Researcher: The target is deoxyribose-phosphate aldolase from Clostridia: MKQQNKVLNAKEIAKMIDYPMLKPEMTDEEVIEGCKIANEYSVATVCVRPYDVATCKKILENSEVLISAVIGFPHGNSTTAAKLYEAIKAMEDGAVELDIVMPIGKIRSGDWDYVKEDVRTVTEACHERNVLVKIIFENAYLTNEEIAKCCKLCEELKVDFVKTSTGFAGTGATLEHIKLMRESCGPQVAIKASGGIRTLEQVLELYKAGATRIGTSATQKIMEEVK

The starting design is an 86-residue minibinder: DRRERRERRERRRRKRKDLDPELNALFERLDAAAERGPGPEVDEEGLNWEERIAARQRAREEQEAAGRAGAVSEDMADRALEVFLR

Backbone model:
């Protein structure tokens, strides 16, 4: 059913969380500490810089917490070949989900052939290894028409998640954008909300609107509010 | 068949002979993955996102147990090289 009114317990809320470690200035010590926090709360994934995948895999080898890596992040303007190489290497290092940024400028230019081929290429590579692909739109730069078209494209290509934001563009997830994304593709495409999510109330509102994964570094605060 | 797969790998190797050795190492790893054969298909029809995640985890675990971790199709190996050479 498409209804998202289920009352979620603490474990279910934790498994909606992707814990990000994406700031370019983060030290190795900070990454290690973030893995410990993610493990303590048993979140869904850590969402990490590509060069942290192998380290995080080792730290979390006995944990239920999985590894996601960002690709073409945050601007989506790497060539398709560069994104593909980055994706393959991250999967070889142990990532089982990838958060891949769409070619934002090509969307804005209306070059849908480029956008389709770029997304198809990385999606097929993920699926060859049974890796989940989450495609980041960067909604802050897009019109509602562009967002809806990206959703339909991702559905056609069997993308696993459509995701709102990198967190680097100044604005994050909004209820209006989640509702638009839910309306613009069928239930086989899941939705990840990220950017500016700091409270349990926000998580639950986004869940009701159709999001089933949440990117947030405020994990401790959110989980303390669940009780 | 084995002969056809061998010929496809040789054609790929010829196309990439002038690439930097580190980049060639990537394609050699993909060739090795393709030689192991395609991984099991995951039947995801009717699955919600939680069930799909679990099904893919089981498939990866099955591949590892069978000694086929990271297996890919020959078509994927061809496609990856073509994208790089474009």

What does the site look like?

Modeller: The structures are computer models, and every effect on binding is predicted from them rather than measured. On binder helix 2, L23, L26 and L30 cover target Y85 and I88, while R29 pairs with target E92. On helix 3, W49 and I53 meet a patch including target L132, F161 and A190, and R52, R56 and R60 reach a polar region around target N130, D160 and Q188. On helix 4, M76 rests against target A125 and E128, and V83 against target T80, A81 and L84.

Researcher: Is the R86L variant a stronger or weaker binder than the start?

Modeller: Neither, it is predicted to be about on par. This loop arginine only grazes target E117, and leucine finds no lasting partner, so there seems little to lose or gain. The start remains the running best.

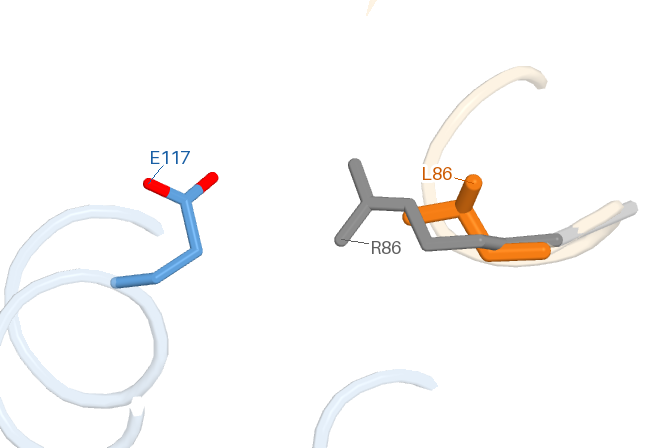
R86L beside target E117, with the old side chain gray, the new one orange and target residues blue. These views use one predicted model apiece and draw its polar contacts as dashes; the text goes by what most predictions agree on, which may be fewer bonds.

Researcher: Does Q57N raise, lower or preserve binding?

Modeller: It raises predicted binding and becomes the running best. The helix 3 glutamine has no consistent target contact, and the shorter asparagine just brushes target L132. Nearby, binder W49 gains a backbone-to-backbone hydrogen bond with target P187 and packing against Q188, while binder R56 gains a hydrogen bond to target N130. The benefit may be indirect, through how the helix settles.

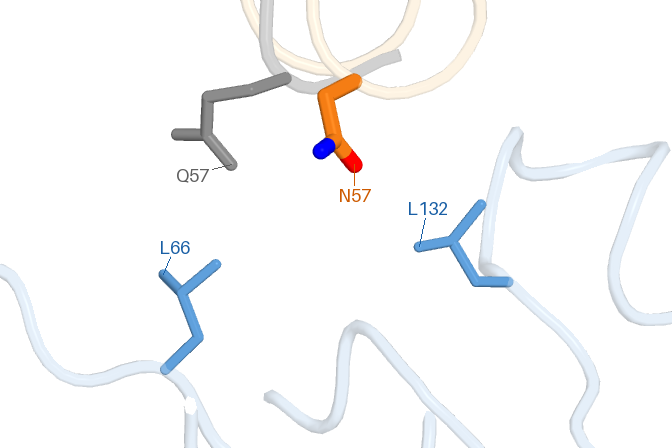
Q57N with target L66 and L132.

Researcher: Is V83E expected to increase affinity?

Modeller: No, a large decrease is expected. The helix 4 valine nestles against target T80, A81, L84 and T121, and with glutamate the binder cannot be placed reliably. Putting a charge into this largely nonpolar patch probably means shedding water with no opposite charge to compensate. Valine stays.

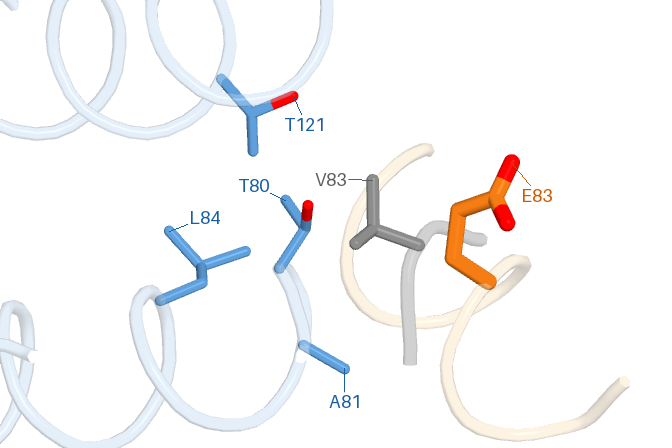
V83E laid onto the earlier design's pose, with target T80, A81, L84 and T121.

Researcher: Would you rate R29Y with R60Q as positive, negative or null for affinity?

Modeller: Strongly negative, by prediction, so neither is kept. In the running best, R29 on helix 2 forms a salt bridge with target E92. R60 on helix 3 lies against target V96 and N130, hydrogen bonding to the latter's backbone. The variant has no dependable bound arrangement. Losing either long, charged side chain could matter, but the effects cannot be separated.

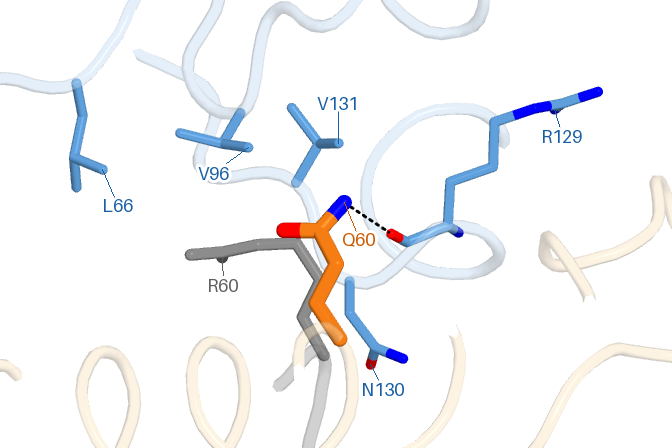
R60Q with target L66, V96, R129, N130 and V131.

Researcher: Does R52K make the binder bind better?

Modeller: No, it is predicted to bind worse. This helix 3 arginine leans on target K158 and hydrogen bonds to the backbones of K158, V159 and Q188. Lysine bonds only to target Q188, and the contacts that came with Q57N disappear. Since the charge is unchanged, the site probably depends on arginine's broad guanidinium group, which can reach several backbone carbonyls at once. Arginine stays.

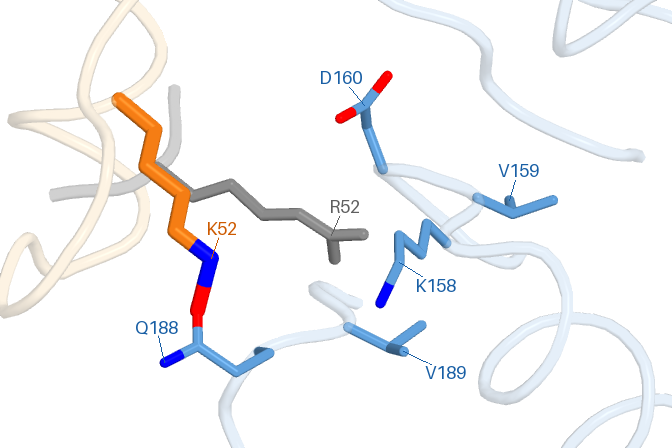
R52K with target K158, V159, D160, Q188 and V189.

Researcher: What's the likely effect of R52H?

Modeller: A large loss in predicted binding, and the edit is dropped. No convincing complex emerges. Histidine is shorter than arginine and mostly uncharged, so it presumably cannot bridge the target backbone at V159 and Q188.

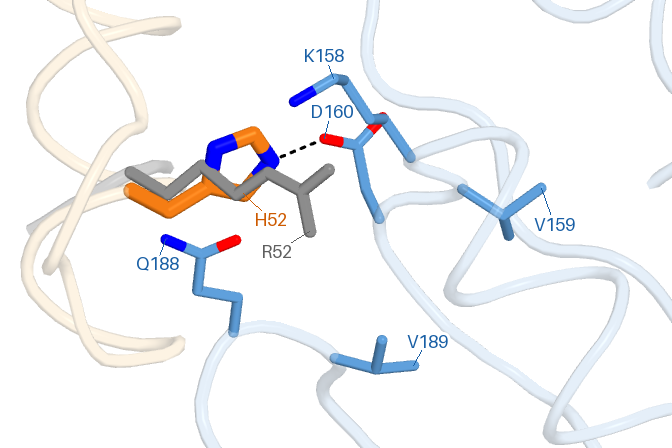
R52H with target K158, V159, D160, Q188 and V189.

Researcher: Is the variant with V42S and I53L stronger or weaker than the running best?

Modeller: Far weaker in the prediction, so both are set aside. Binder V42, in a loop, only skims target N130, whereas I53 on helix 3 sits against the target's strand residues L132 and F161. The variant's placement is uncertain. Leucine branches differently and may fit that patch poorly, but serine could also unsettle the binder loop, so neither edit can take the blame alone.

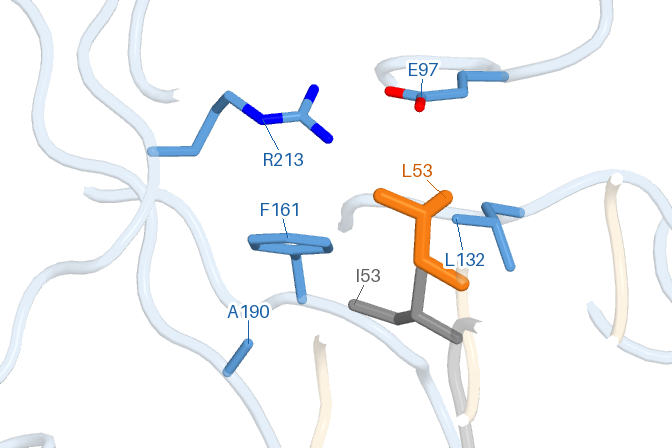
I53L with target E97, L132, F161, A190 and R213.

Researcher: Does R52W raise, lower or preserve binding?

Modeller: It lowers predicted binding sharply and is not kept. There is no trustworthy pose from which to read new contacts. Tryptophan is large, but its rigid ring system with a single NH seems a poor substitute for a flexible arginine bonding to the backbone of two target loops.

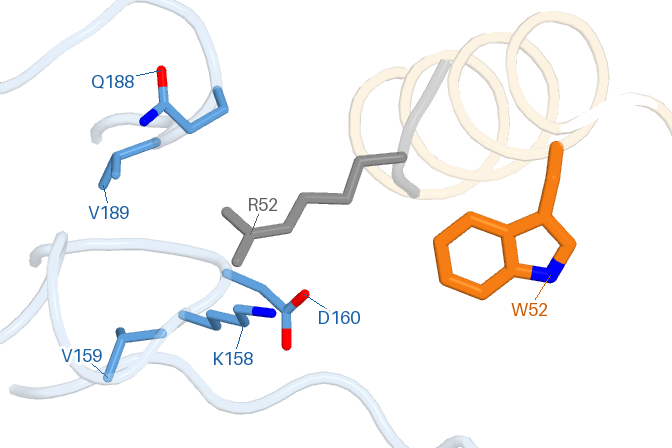
R52W laid onto the earlier design's pose, with target K158, V159, D160, Q188 and V189.

Researcher: Are V42A and Q63F together expected to increase affinity?

Modeller: No, a large decrease is expected, and neither carries forward. Binder V42 in the loop and Q63 on helix 3 both make only glancing contact with target N130, yet the variant has no well-defined binding position. Such light contacts do not explain the loss.

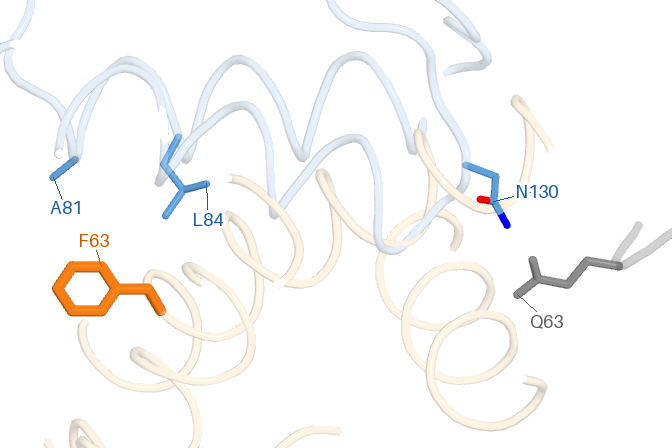
Q63F laid onto the earlier design's pose, with target A81, L84 and N130.

Researcher: Is M76F positive, negative or null for affinity?

Modeller: Strongly positive, by prediction, and it joins Q57N in the running best. Both side chains on helix 4 lie against target A125 and E128. The flat, less flexible ring may cover the small alanine and the glutamate's carbon chain more snugly. Elsewhere, binder E22 gains packing and a hydrogen bond with target Y85, and the backbone of binder P40 bonds to target N130, suggesting better seating across the site.

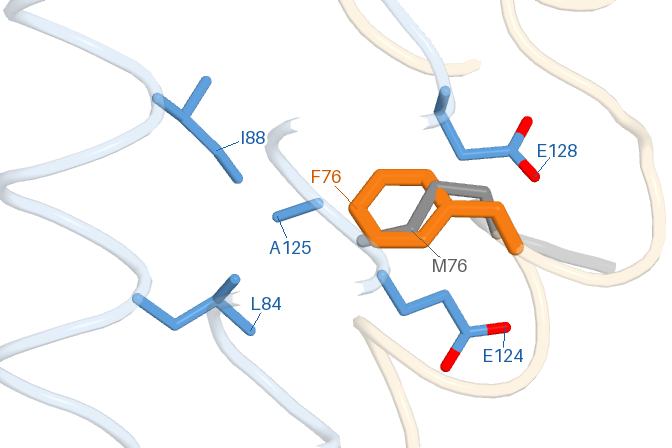
M76F with target L84, I88, E124, A125 and E128.

Researcher: Does R52V make that design bind better?

Modeller: No, modelled binding is far worse, so arginine stays. Here it rests on target Q188 and bonds to the backbones of V159 and Q188. With valine, the binder finds no reliable placement, plausibly because a short hydrocarbon side chain offers neither the reach nor the hydrogen bond donors.

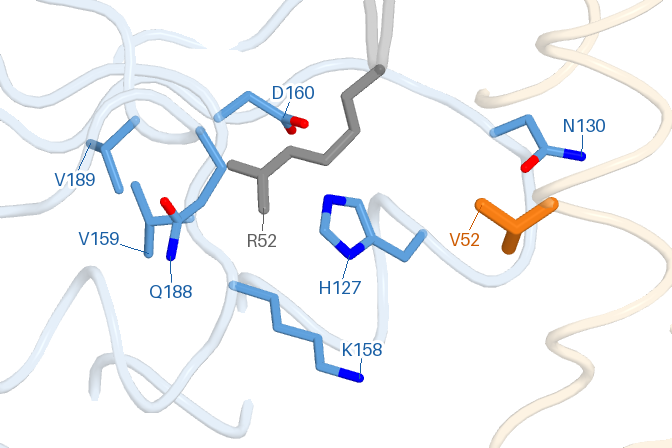
R52V laid onto the earlier design's pose, with target residues including K158, V159, D160 and Q188.

Researcher: What's the likely effect of L23I with P40I?

Modeller: A gain in predicted binding, and both enter the running best. On helix 2, isoleucine meets target Y85 as leucine does. In the binder loop, residue 40 keeps its backbone hydrogen bond to target N130. These unchanged contacts do not explain the gain. A closer fit against the tyrosine or a loop freed from proline's constraint could contribute, but neither edit is isolated.

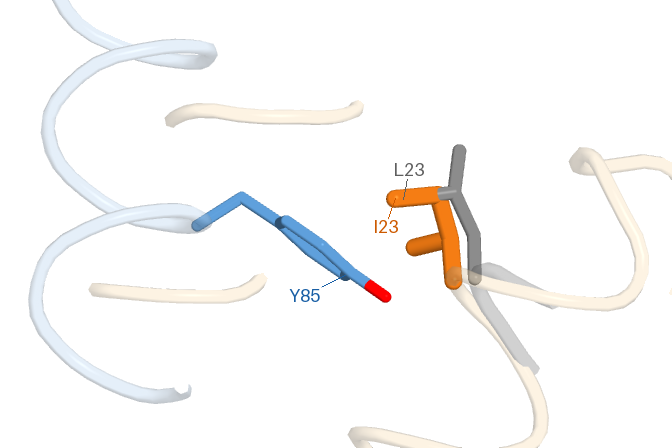
L23I beside target Y85.

Researcher: Is the variant with R52V and R79P stronger or weaker than the running best?

Modeller: It is predicted to be far weaker and is set aside. Binder R52 bonds to the backbones of target V159 and Q188, while R79 on helix 4 pairs with target E124, close to the like-charged R120. No clear bound structure emerges for the variant. Proline could disrupt the helix, but R52V alone already gives a large predicted loss in the preceding running best, so the share of R79P is unknown.

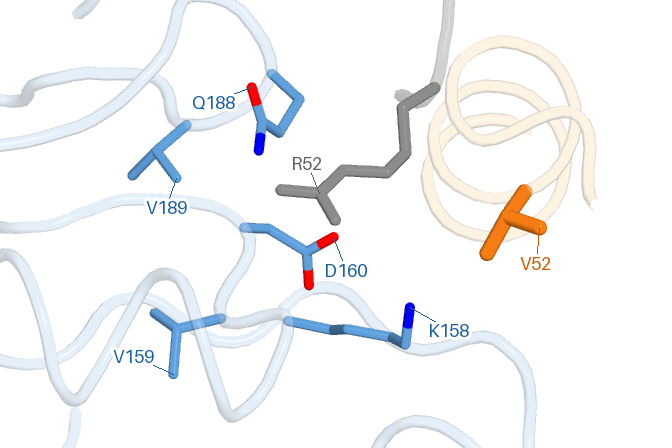
R52V from the paired variant, laid onto the earlier design's pose, with target K158, V159, D160, Q188 and V189.

Researcher: Does R56S raise, lower or preserve binding?

Modeller: It greatly lowers computed binding, so the running best stands. This helix 3 arginine runs along target H127, N130 and L132, hydrogen bonds to N130 and forms a salt bridge with D160. The serine variant cannot be positioned with confidence, probably because so small a side chain gives up both the packing and the charge pairing.

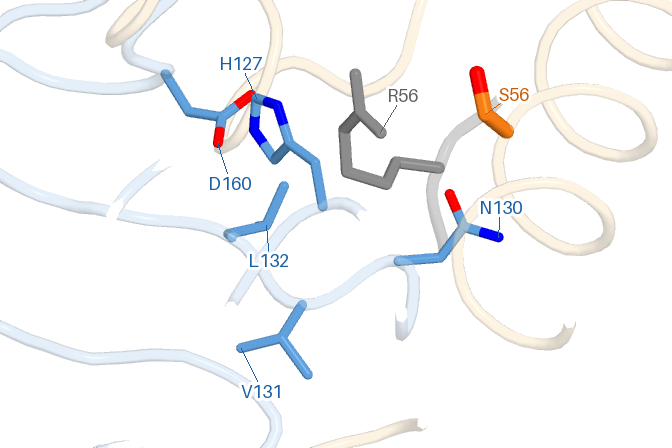
R56S laid onto the earlier design's pose, with target H127, N130, V131, L132 and D160.

Researcher: Is R29M with A59N expected to increase affinity?

Modeller: No, a decrease is expected, and neither is kept. Methionine still touches target E92 and removes a like charge near K89, but cannot form the salt bridge. On helix 3, asparagine lies against target N130 as alanine does. Binder R56 loses its hydrogen bond to target N130, and binder F84 loses contact with target A81 and L84. New packing by binder L26, E44 and V83, against target K89, K158 and T121 respectively, apparently does not compensate. Either edit could be responsible.

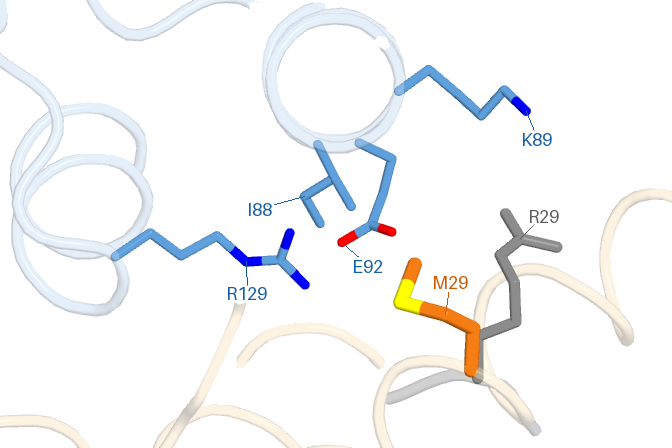
R29M with target I88, K89, E92 and R129.

Researcher: How would you rate A59S with F76H for affinity: positive, negative or null?

Modeller: Strongly negative in the prediction, so both are dropped. Binder A59 sits against target N130, and binder F76 against target A125 and E128, while the variant's binding position is unresolved. Both edits put polar groups where nonpolar side chains pack. Histidine may suit the patch less well than methionine or phenylalanine, though serine could contribute too.

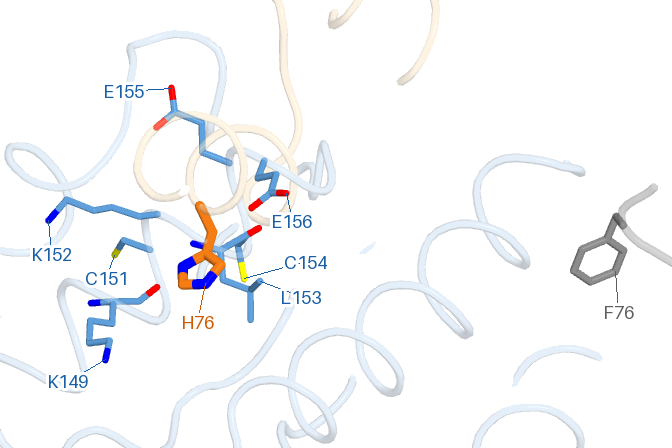
F76H laid onto the earlier design's pose, with target K149 and C151 through E156.

Researcher: Which design ranks best overall?

Modeller: The one carrying L23I, P40I, Q57N and M76F. It has a confidently modelled interface and is predicted to bind far better than the start. Its sequence is: DRRERRERRERRRRKRKDLDPEINALFERLDAAAERGPGIEVDEEGLNWEERIAARNRAREEQEAAGRAGAVSEDFADRALEVFLR

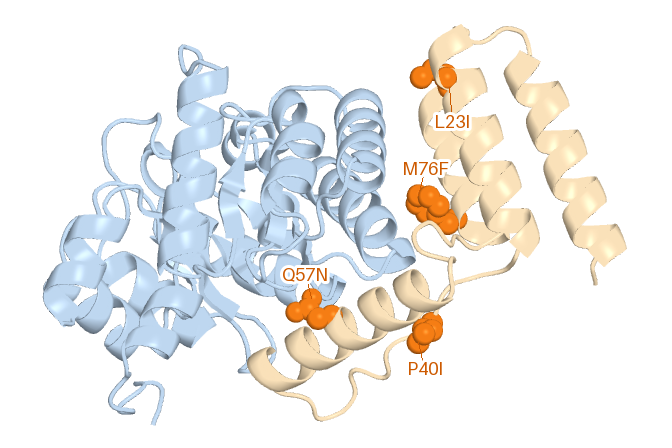
The final complex, with the target pale blue, the binder pale orange and side chains that differ from the start as orange spheres.

Researcher: What does this target want from a binder?

Modeller: The predictions favor arginines at binder positions 52 and 56, the first bonding to the target backbone at V159 and Q188, the second engaging target N130 and D160. Lysine, histidine, tryptophan and valine all fall short at 52, as does serine at 56. Beside them, binder W49 and I53 supply nonpolar packing, and asparagine is preferred to glutamine at 57, probably indirectly.

On helix 4, they favor phenylalanine at 76 against target A125 and E128, and a nonpolar valine over glutamate at 83. On helix 2, the best design keeps aliphatic side chains over target Y85 and I88, and R29 opposite target E92. Support for binder I23, R29, I40, I53 and R60 comes only from paired edits, so it is less certain. Above all, the predictions argue against replacing the arginines at 52 and 56 or putting charge into the nonpolar patch under binder V83.